# Minibinder variants against bovine lymphotoxin-alpha

The target is lymphotoxin-alpha from Bos taurus.

Target sequence: LRGIGLTPSAAQPAHQQLPTPFTRGTLKPAAHLVGDPSTQDSLRWRANTDRAFLRHGFSLSNNSLLVPTSGLYFVYSQVVFSGRGCFPRATPTPLYLAHEVQLFSPQYPFHVPLLSAQKSVCPGPQGPWVRSVYQGAVFLLTRGDQLSTHTDGISHLLLSPSSVFFGAFAL

Starting minibinder sequence: GEERLRTVTIDIVYLEQGVEVLDRAALAFEIDVDEPRVLGAVFFLFVMDADGERHTITINIILLSSTDPDDDRLEITVDQDVPGVRFFDDFQ

Predicted structure:
């Protein structure tokens, strides 16, 4: 990886370089996964539909994206939670819903929560409700890193391809 | 180069049906101290205003990293001013 063009100062003159005759845009890794509506007890990611893909070295294994090359990636995920209502209970307790994107790097023995969002719902009675969560960010990833998700509130997921997805692409 | 992990946590506080609720958005960035960068994150989240109306807000987070971690800059913007919604951030 070369550091050309990332200095914060303007002290160094830019080298003039001819454009390469070959663009690498079509070779950049990209993945877009959708939730599997056939699994009710877990959020499983699928790449084998016409609304999902794995490109240029990304693979899906153990419900995780395997990063094929080191570099900067935009990583994102969306879930949508819903319920038919919030009903009175003797001891009212909010429902806590959460979705996070996790990193497992072979260099470290634990998962890192890269992105996390938590929502509380049903602090009191109400009718039908919907809560969507989208999160995304740029991360420096290393070849062999694994990206996965964790979700609290699985029974409330609206599992459609436009609502529940998880992906990343190299910049 | 040397790497450091920085975390941002944003607490979002508002009333839902008269009860104060606390939602949270958080992220972690790995920063190479030898390669300062502009890094960005975005969250689209539900909140409820003071009149009980629902909104989806966008929270944008920009980190301008530096060779000196004391010079890292964090910018957090929210796309709308929703009455009754408060934000508290923590940058570690």
């Amino acid at each position: 990886l070369r550091g050309i063009g990332l200095t914060p100062s303007a002290a160094q003159p830019a080298h003039q370089q001819l454009p390469t005759p070959f663009t690498r845009g079509t070779l950049k890794p990209a993945a877009h996964l959708v939730g599997d509506p056939s699994t009710q007890d877990s959020l499983r990611w699928r790449a084998n539909t016409d609304r999902a893909f794995l490109r240029h070295g990304f693979s899906l294994s153990n419900n995780s994206l395997l990063v094929p090359t080191s570099g900067l990636y935009f990583v994102y995920s969306q879930v949508v939670f819903s319920g038919r209502g919030c009903f009175p209970r003797a001891t009212p307790t909010p429902l806590y819903l959460a979705h996070e994107v996790q990193l497992f790097s072979p260099q470290y023995p634990f998962h890192v929560p890269l992105l996390s969002a938590q929502k509380s719902v049903c602090p009191g009675p109400q009718g039908p409700w919907v809560r969507s969560v989208y999160q995304g960010a740029v991360f420096l990833l290393t070849r062999g890193d694994q990206l996965s998700t964790h979700t609290d509130g699985i029974s409330h997921l609206l599992l459609s391809p436009s609502s529940v997805f998880f992906g990343a692409f190299a910049l | 180069g040397e790497e450091r992990l920085r975390t941002v946590t944003i607490d979002i506080v508002y009333l839902e049906q008269g009860v104060e609720v606390l939602d949270r958005a958080a992220l972690a960035f790995e920063i190479d101290v030898d390669e300062p960068r502009v890094l960005g994150a975005v969250f689209f989240l539900f909140v409820m205003d003071a009149d009980g109306e629902r909104h989806t807000i966008t929270i944008n987070i920009i980190l301008l990293s530096s060779t000196d971690p004391d010079d890292d800059r964090l910018e957090i913007t929210v796309d709308q001013d929703v009455p009754g919604v408060r934000f508290f951030d923590d940058f570690q």

All structures and binding outcomes described here are computed predictions, not measurements.

## Round 1: Glu30 to Leu

The predicted outcome of Glu30 to Leu is weaker binding to the target. On the binder's second strand, Glu30 only grazes target Tyr108 and Leu140, whereas leucine packs against target Leu103 and Tyr108. Elsewhere, binder Gln17 and Phe46 lose hydrogen bonds to target Pro125 and Lys119, which may outweigh the contacts gained. The starting design is retained.

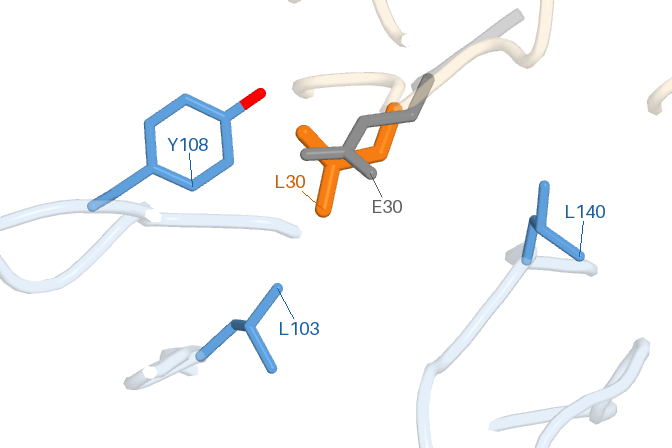
Binder Glu30 to Leu, with the old side chain in gray, the new one in orange, and target Leu103, Tyr108 and Leu140 in blue. In every panel, a dashed line is a polar contact in that particular model; the discussion ignores those that don't recur across predictions.

## Round 2: Leu39 to Lys and Phe43 to Ser

On this prediction, Leu39 to Lys with Phe43 to Ser would make binding far weaker. Both lie on the binder's third strand, where Phe43 rests against target Leu115 and Gln135. The binder shifts, with Ser43 contacting target Tyr134 and Lys39 forming a backbone hydrogen bond with target Val138. Loss of the aromatic ring is a plausible cause, although the edits are not tested separately. Neither is kept.

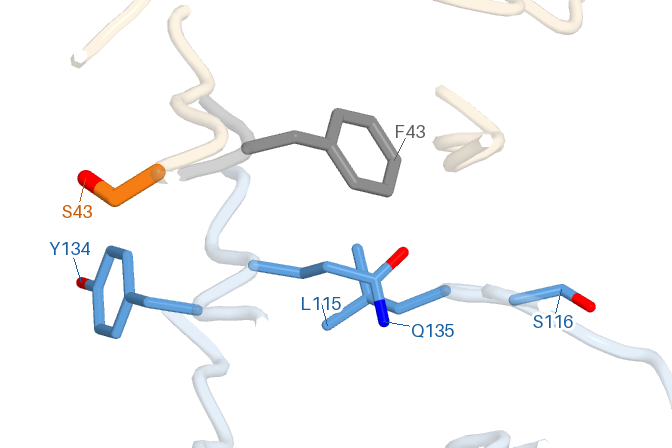
Binder Phe43 to Ser, with target Leu115, Ser116, Tyr134 and Gln135.

## Round 3: Gly40 to Leu and Phe46 to Trp

With Gly40 to Leu and Phe46 to Trp on the binder, predicted affinity probably decreases relative to the best design so far. Both third-strand positions keep their backbone hydrogen bonds, to target Val138 and Lys119 respectively. Tryptophan still touches target Arg131 and adds a hydrogen bond to the target backbone at Val130, but lacks phenylalanine's packing against Lys119. These contacts offer no clear explanation, and the pair is dropped.

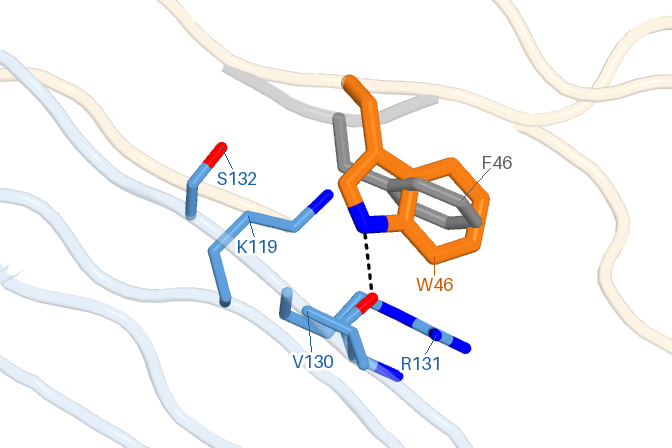
Binder Phe46 to Trp, with target Lys119, Val130, Arg131 and Ser132.

## Round 4: Ala41 to Tyr

In the Ala41 to Tyr variant, the modelled interaction with the target is greatly weakened. Binder Ala41 sits against target Ala137, between third-strand residues that pair with the target's backbone. With tyrosine there, the binder cannot be placed reliably, suggesting that the ring is too large for the space. Alanine stays.

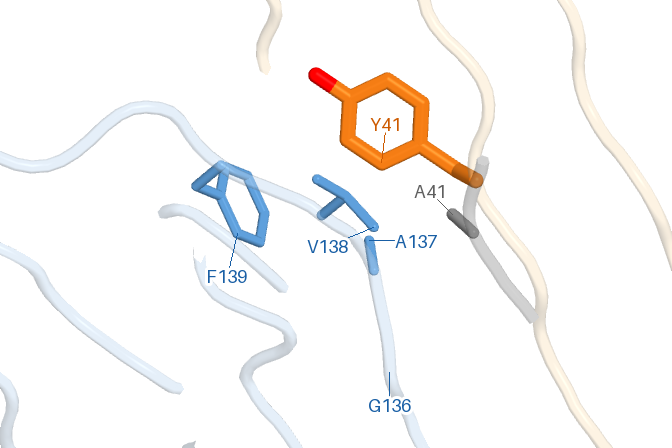
Binder Ala41 to Tyr, with target Gly136, Ala137, Val138 and Phe139.

## Round 5: Val19 to Trp, Gly40 to Phe and Ala41 to Tyr

The variant combining Val19 to Trp, Gly40 to Phe and Ala41 to Tyr loses much of its predicted affinity. Large aromatics replace compact binder residues that meet target Pro123, Val138 and Ala137 respectively, and no dependable complex emerges. Tyrosine alone has a similar effect in round 4, so the roles of the other edits cannot be read here. All three are discarded.

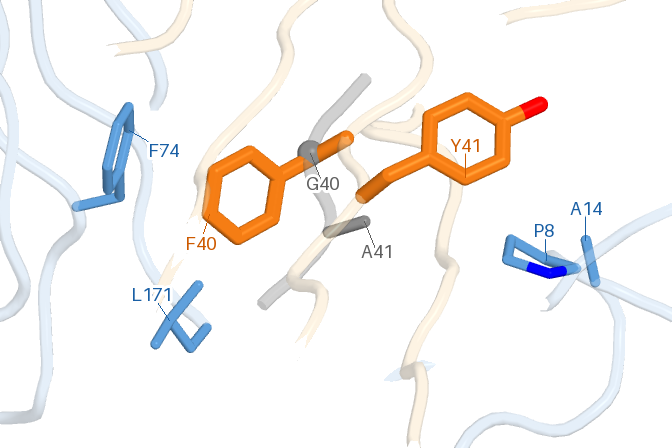
Binder Gly40 to Phe and Ala41 to Tyr, with the old binder overlaid on the new pose and target Pro8, Ala14, Phe74 and Leu171 drawn.

## Round 6: Ala41 to Ile and Phe46 to Trp

Given Ala41 to Ile and Phe46 to Trp, the variant is expected to fall far short of the best design so far. The original binder residues pack against target Ala137, Lys119 and Arg131, but the variant's placement is too uncertain to assign contacts. Because Trp46 still permits a complex in round 3, crowding by the branched isoleucine is the likelier cause. Neither edit carries forward.

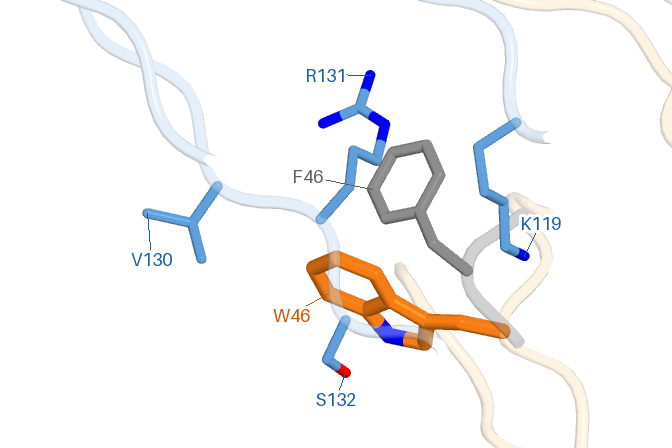
Binder Phe46 to Trp, shown beside target Lys119, Val130, Arg131 and Ser132.

## Round 7: Leu27 to Tyr and Phe46 to Gly

The computed outcome of Leu27 to Tyr with Phe46 to Gly is a gain in binding. On the binder's second strand, Leu27 only brushes target Leu114 and Leu115. Tyrosine lies against target Leu115, Ala137 and Phe139 and hydrogen bonds to the backbone of Val138. A ring tipped with a hydroxyl seems well suited to this nonpolar patch bordered by polar backbone.

Binder Gly46 gives up side-chain packing but keeps the backbone bond to target Lys119, while binder Arg54 now meets target Arg131. Either edit could contribute, and both enter the best design so far.

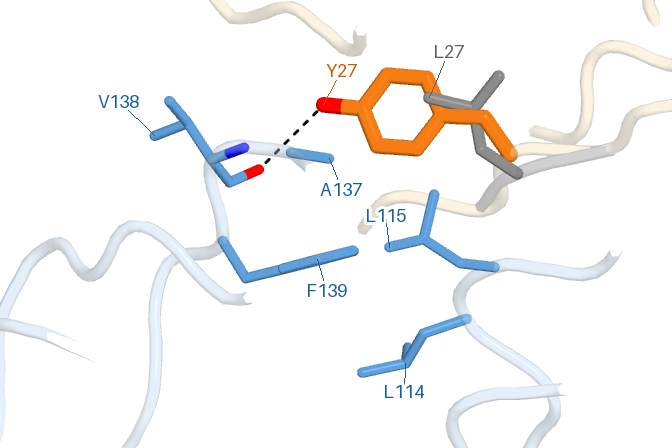
Binder Leu27 to Tyr, with target Leu114, Leu115, Ala137, Val138 and Phe139.

## Round 8: Asp23 to Gln

On this prediction, Asp23 to Gln would make binding much weaker. Asp23, on the binder's second strand, forms a salt bridge with target Lys119 and a hydrogen bond to the backbone of target Ser120. The longer, neutral glutamine cannot supply that charge pairing, which may explain why the variant has no convincing bound position. Aspartate is retained.

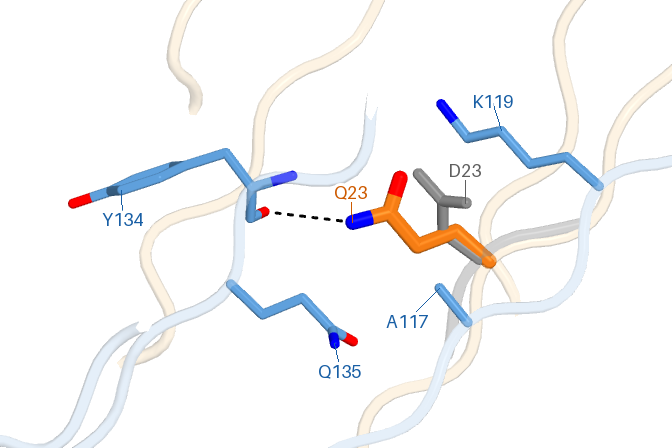
Binder Asp23 to Gln, with the old binder overlaid on the new pose and target Ala117, Lys119, Tyr134 and Gln135 drawn.

## Round 9: Glu3 to Ile

With Glu3 to Ile on the binder, predicted affinity roughly matches the best design so far. Neither side chain at this first-strand position makes a lasting contact with the target, consistent with the lack of effect. The edit is not adopted in this round.

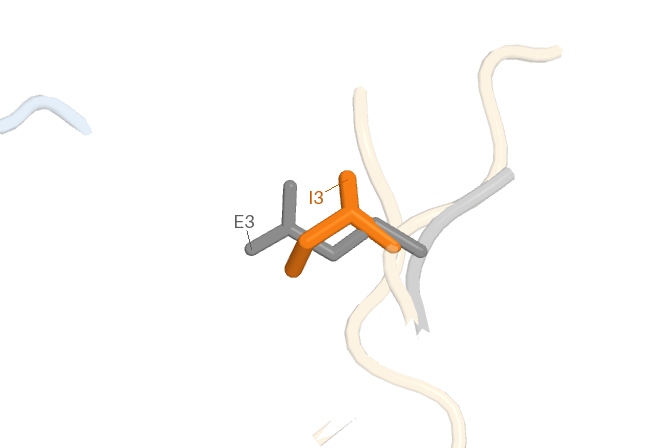
Binder Glu3 to Ile, with no target residue near enough to draw.

## Round 10: Ala25 to Val, Glu30 to Leu and Phe44 to Lys

In the variant with Ala25 to Val, Glu30 to Leu and Phe44 to Lys, the predicted interaction is strengthened. On the binder's second strand, Val25 turns a marginal contact with target Ala117 into packing, and Leu30 reaches target Tyr108 where glutamate had no stable partner. On its third strand, Lys44 keeps the backbone bond to target Tyr134 but loses phenylalanine's packing.

The added nonpolar contact may be responsible, but no edit is isolated. Leu30 alone is unfavorable in round 1, so any benefit from it would depend on the surrounding sequence. All three edits carry forward.

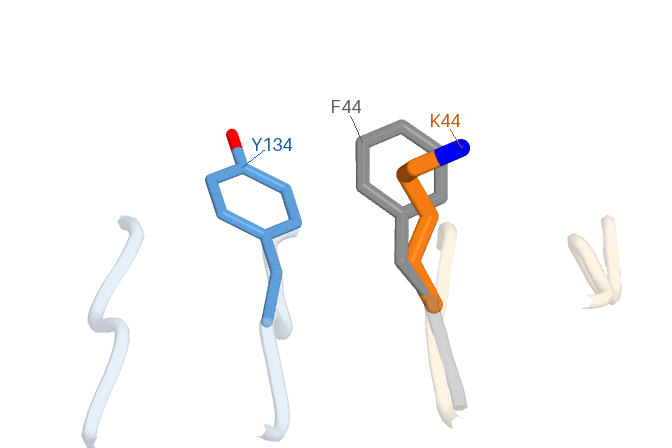
Binder Phe44 to Lys, with target Tyr134.

## Round 11: Gly40 to Ser

The Gly40 to Ser variant keeps about the same predicted affinity. The backbone hydrogen bond to target Val138, which needs no particular side chain, persists. Changes elsewhere may offset each other: binder Val21 trades target Pro123 for Pro94, and binder Tyr14 and Leu22 gain hydrogen bonds as Gln17 loses them. Glycine stays.

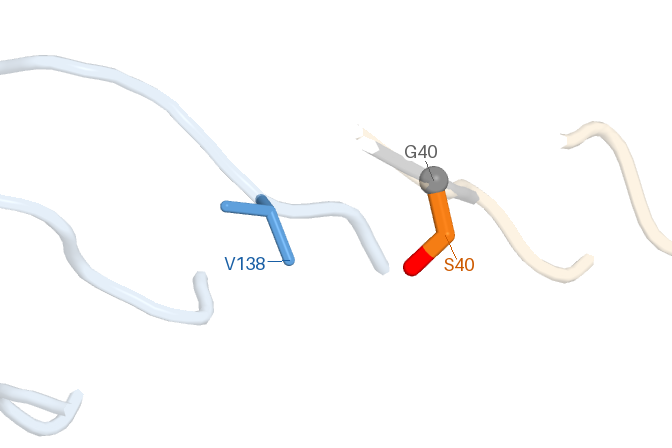
Binder Gly40 to Ser, with target Val138.

## Round 12: Gln17 to Asn and Ala26 to Glu

Given Gln17 to Asn and Ala26 to Glu, the variant is expected to bind about as well as the best design so far. Binder loop residue Gln17 hydrogen bonds to the target backbone at Gly124 and Pro125, whereas the shorter asparagine only skims target Gln126. On the binder's second strand, Glu26 preserves alanine's backbone bond to target Ser116. The loop contacts appear dispensable, unless glutamate compensates for them. Neither edit is kept.

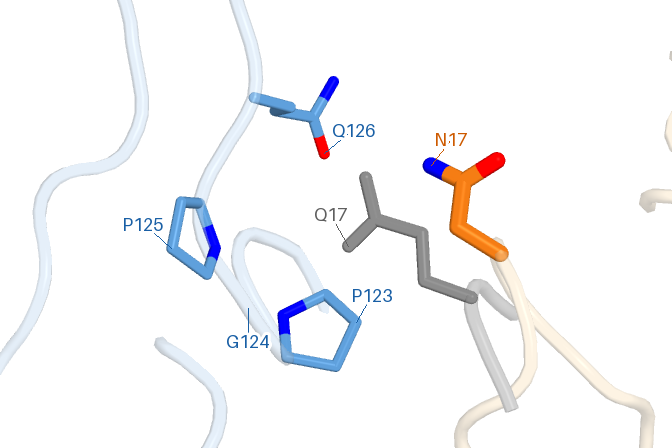
Binder Gln17 to Asn, with target Pro123, Gly124, Pro125 and Gln126.

## Round 13: Glu3 to Ile

The predicted outcome of Glu3 to Ile is now a slight gain in binding. Since round 10, binder Glu3 has been within hydrogen-bonding reach of target Tyr108. Isoleucine replaces that bond with packing against target Tyr108 and Leu140, and binder Leu30 gains contact with target Leu114 and Phe139. The difference from round 9 is probably that a nonpolar surface is now close enough to cover. The edit joins the best design so far.

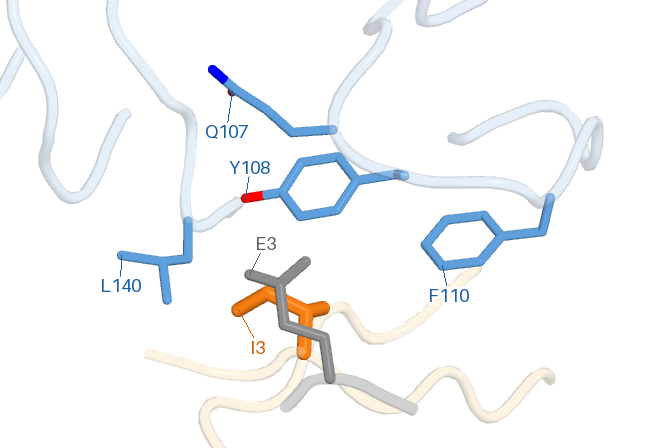
Binder Glu3 to Ile, with target Gln107, Tyr108, Phe110 and Leu140.

## Round 14: Arg37 to Trp and Lys44 to Ile

On this prediction, Arg37 to Trp with Lys44 to Ile would make binding weaker. Binder loop residue Arg37 leans on target Leu72, while tryptophan finds no consistent partner. Binder Ile44 pairs with and packs against target Tyr134, as lysine now does. The lost loop contact may matter, as may binder Ala28 and Leu30 losing their packing against target Leu114. Both edits are dropped.

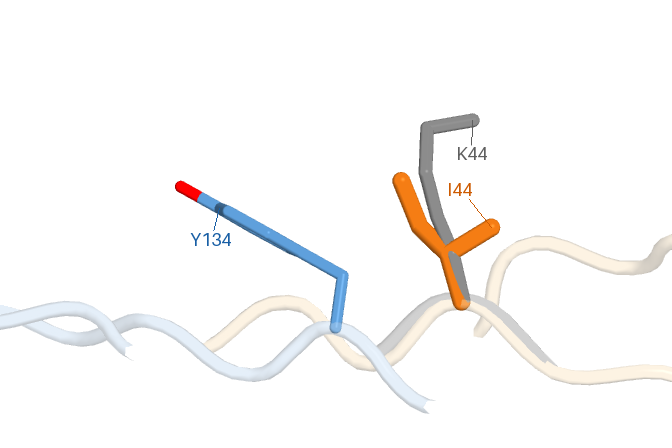
Binder Lys44 to Ile, with target Tyr134.

## Round 15: Ala41 to Thr

With Ala41 to Thr on the binder, computed affinity decreases relative to the best design so far. Threonine still meets target Ala137 and adds a hydrogen bond to the backbone of target Gly136. However, binder Tyr27 loses its packing against target Leu115, and binder Tyr14 its hydrogen bond to target Lys119. Even modest extra bulk here seems to disturb the fit, so alanine is kept.

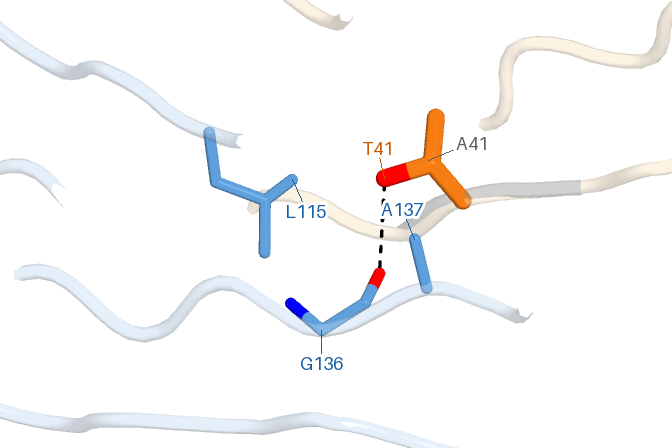
Binder Ala41 to Thr, with target Leu115, Gly136 and Ala137.

## Round 16: Val19 to Trp

In the Val19 to Trp variant, the modelled interaction is severely weakened. Val19, on the binder's second strand, rests against target loop residue Pro123. With tryptophan, no trustworthy bound arrangement is found, perhaps because the large ring cannot fit beside that loop. Valine is retained.

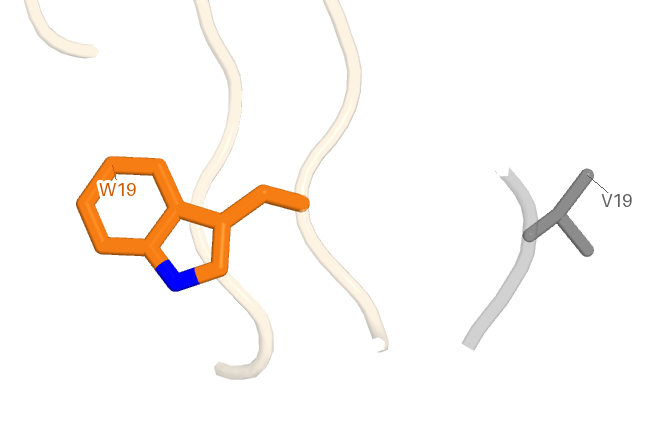
Binder Val19 to Trp, with the old binder overlaid on the new pose and no target residue near enough to draw.

## Final design

The best design overall comes from round 13 and is predicted to bind far better than the start. It carries Glu3 to Ile, Ala25 to Val, Leu27 to Tyr, Glu30 to Leu, Phe44 to Lys and Phe46 to Gly.

Final sequence: GEIRLRTVTIDIVYLEQGVEVLDRVAYAFLIDVDEPRVLGAVFKLGVMDADGERHTITINIILLSSTDPDDDRLEITVDQDVPGVRFFDDFQ

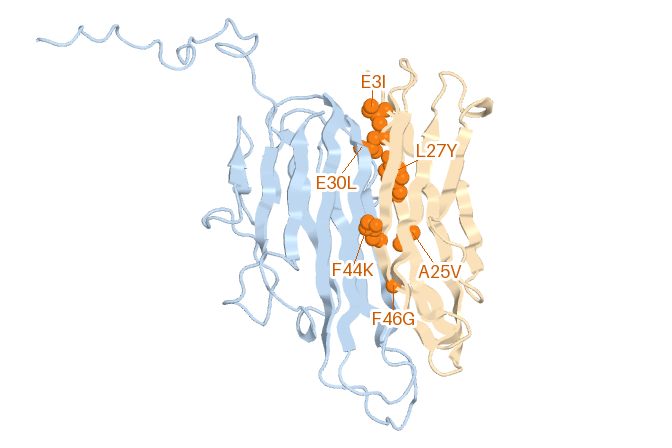
The whole final complex, with the target in pale blue, the binder in pale orange and side chains that differ from the start as orange spheres.

## What the predictions favor

The predictions favor a binder that pairs backbone to backbone with two target strands. Binder positions 24, 26 and 28 bond to target Gln118, Ser116 and Leu114, and positions 40, 42 and 44 to target Val138, Gly136 and Tyr134.

Around this frame, the favored side chains supply mostly nonpolar packing. Binder Tyr27 and Phe43 place aromatic rings by target Leu115, and aliphatic residues at binder positions 3, 25 and 30 extend the coverage, though much of this evidence comes from combined edits. Charge appears important at binder Asp23, opposite target Lys119, while compact residues suit position 41 against target Ala137 and position 19 against target Pro123.

The predictions argue against enlarging binder Ala41, placing tryptophan at position 19 or exchanging Asp23 for neutral glutamine, and less directly against giving up the packing of Phe43 or Arg37. They also caution against judging an edit by its own new contacts, since losses elsewhere in the interface can accompany them.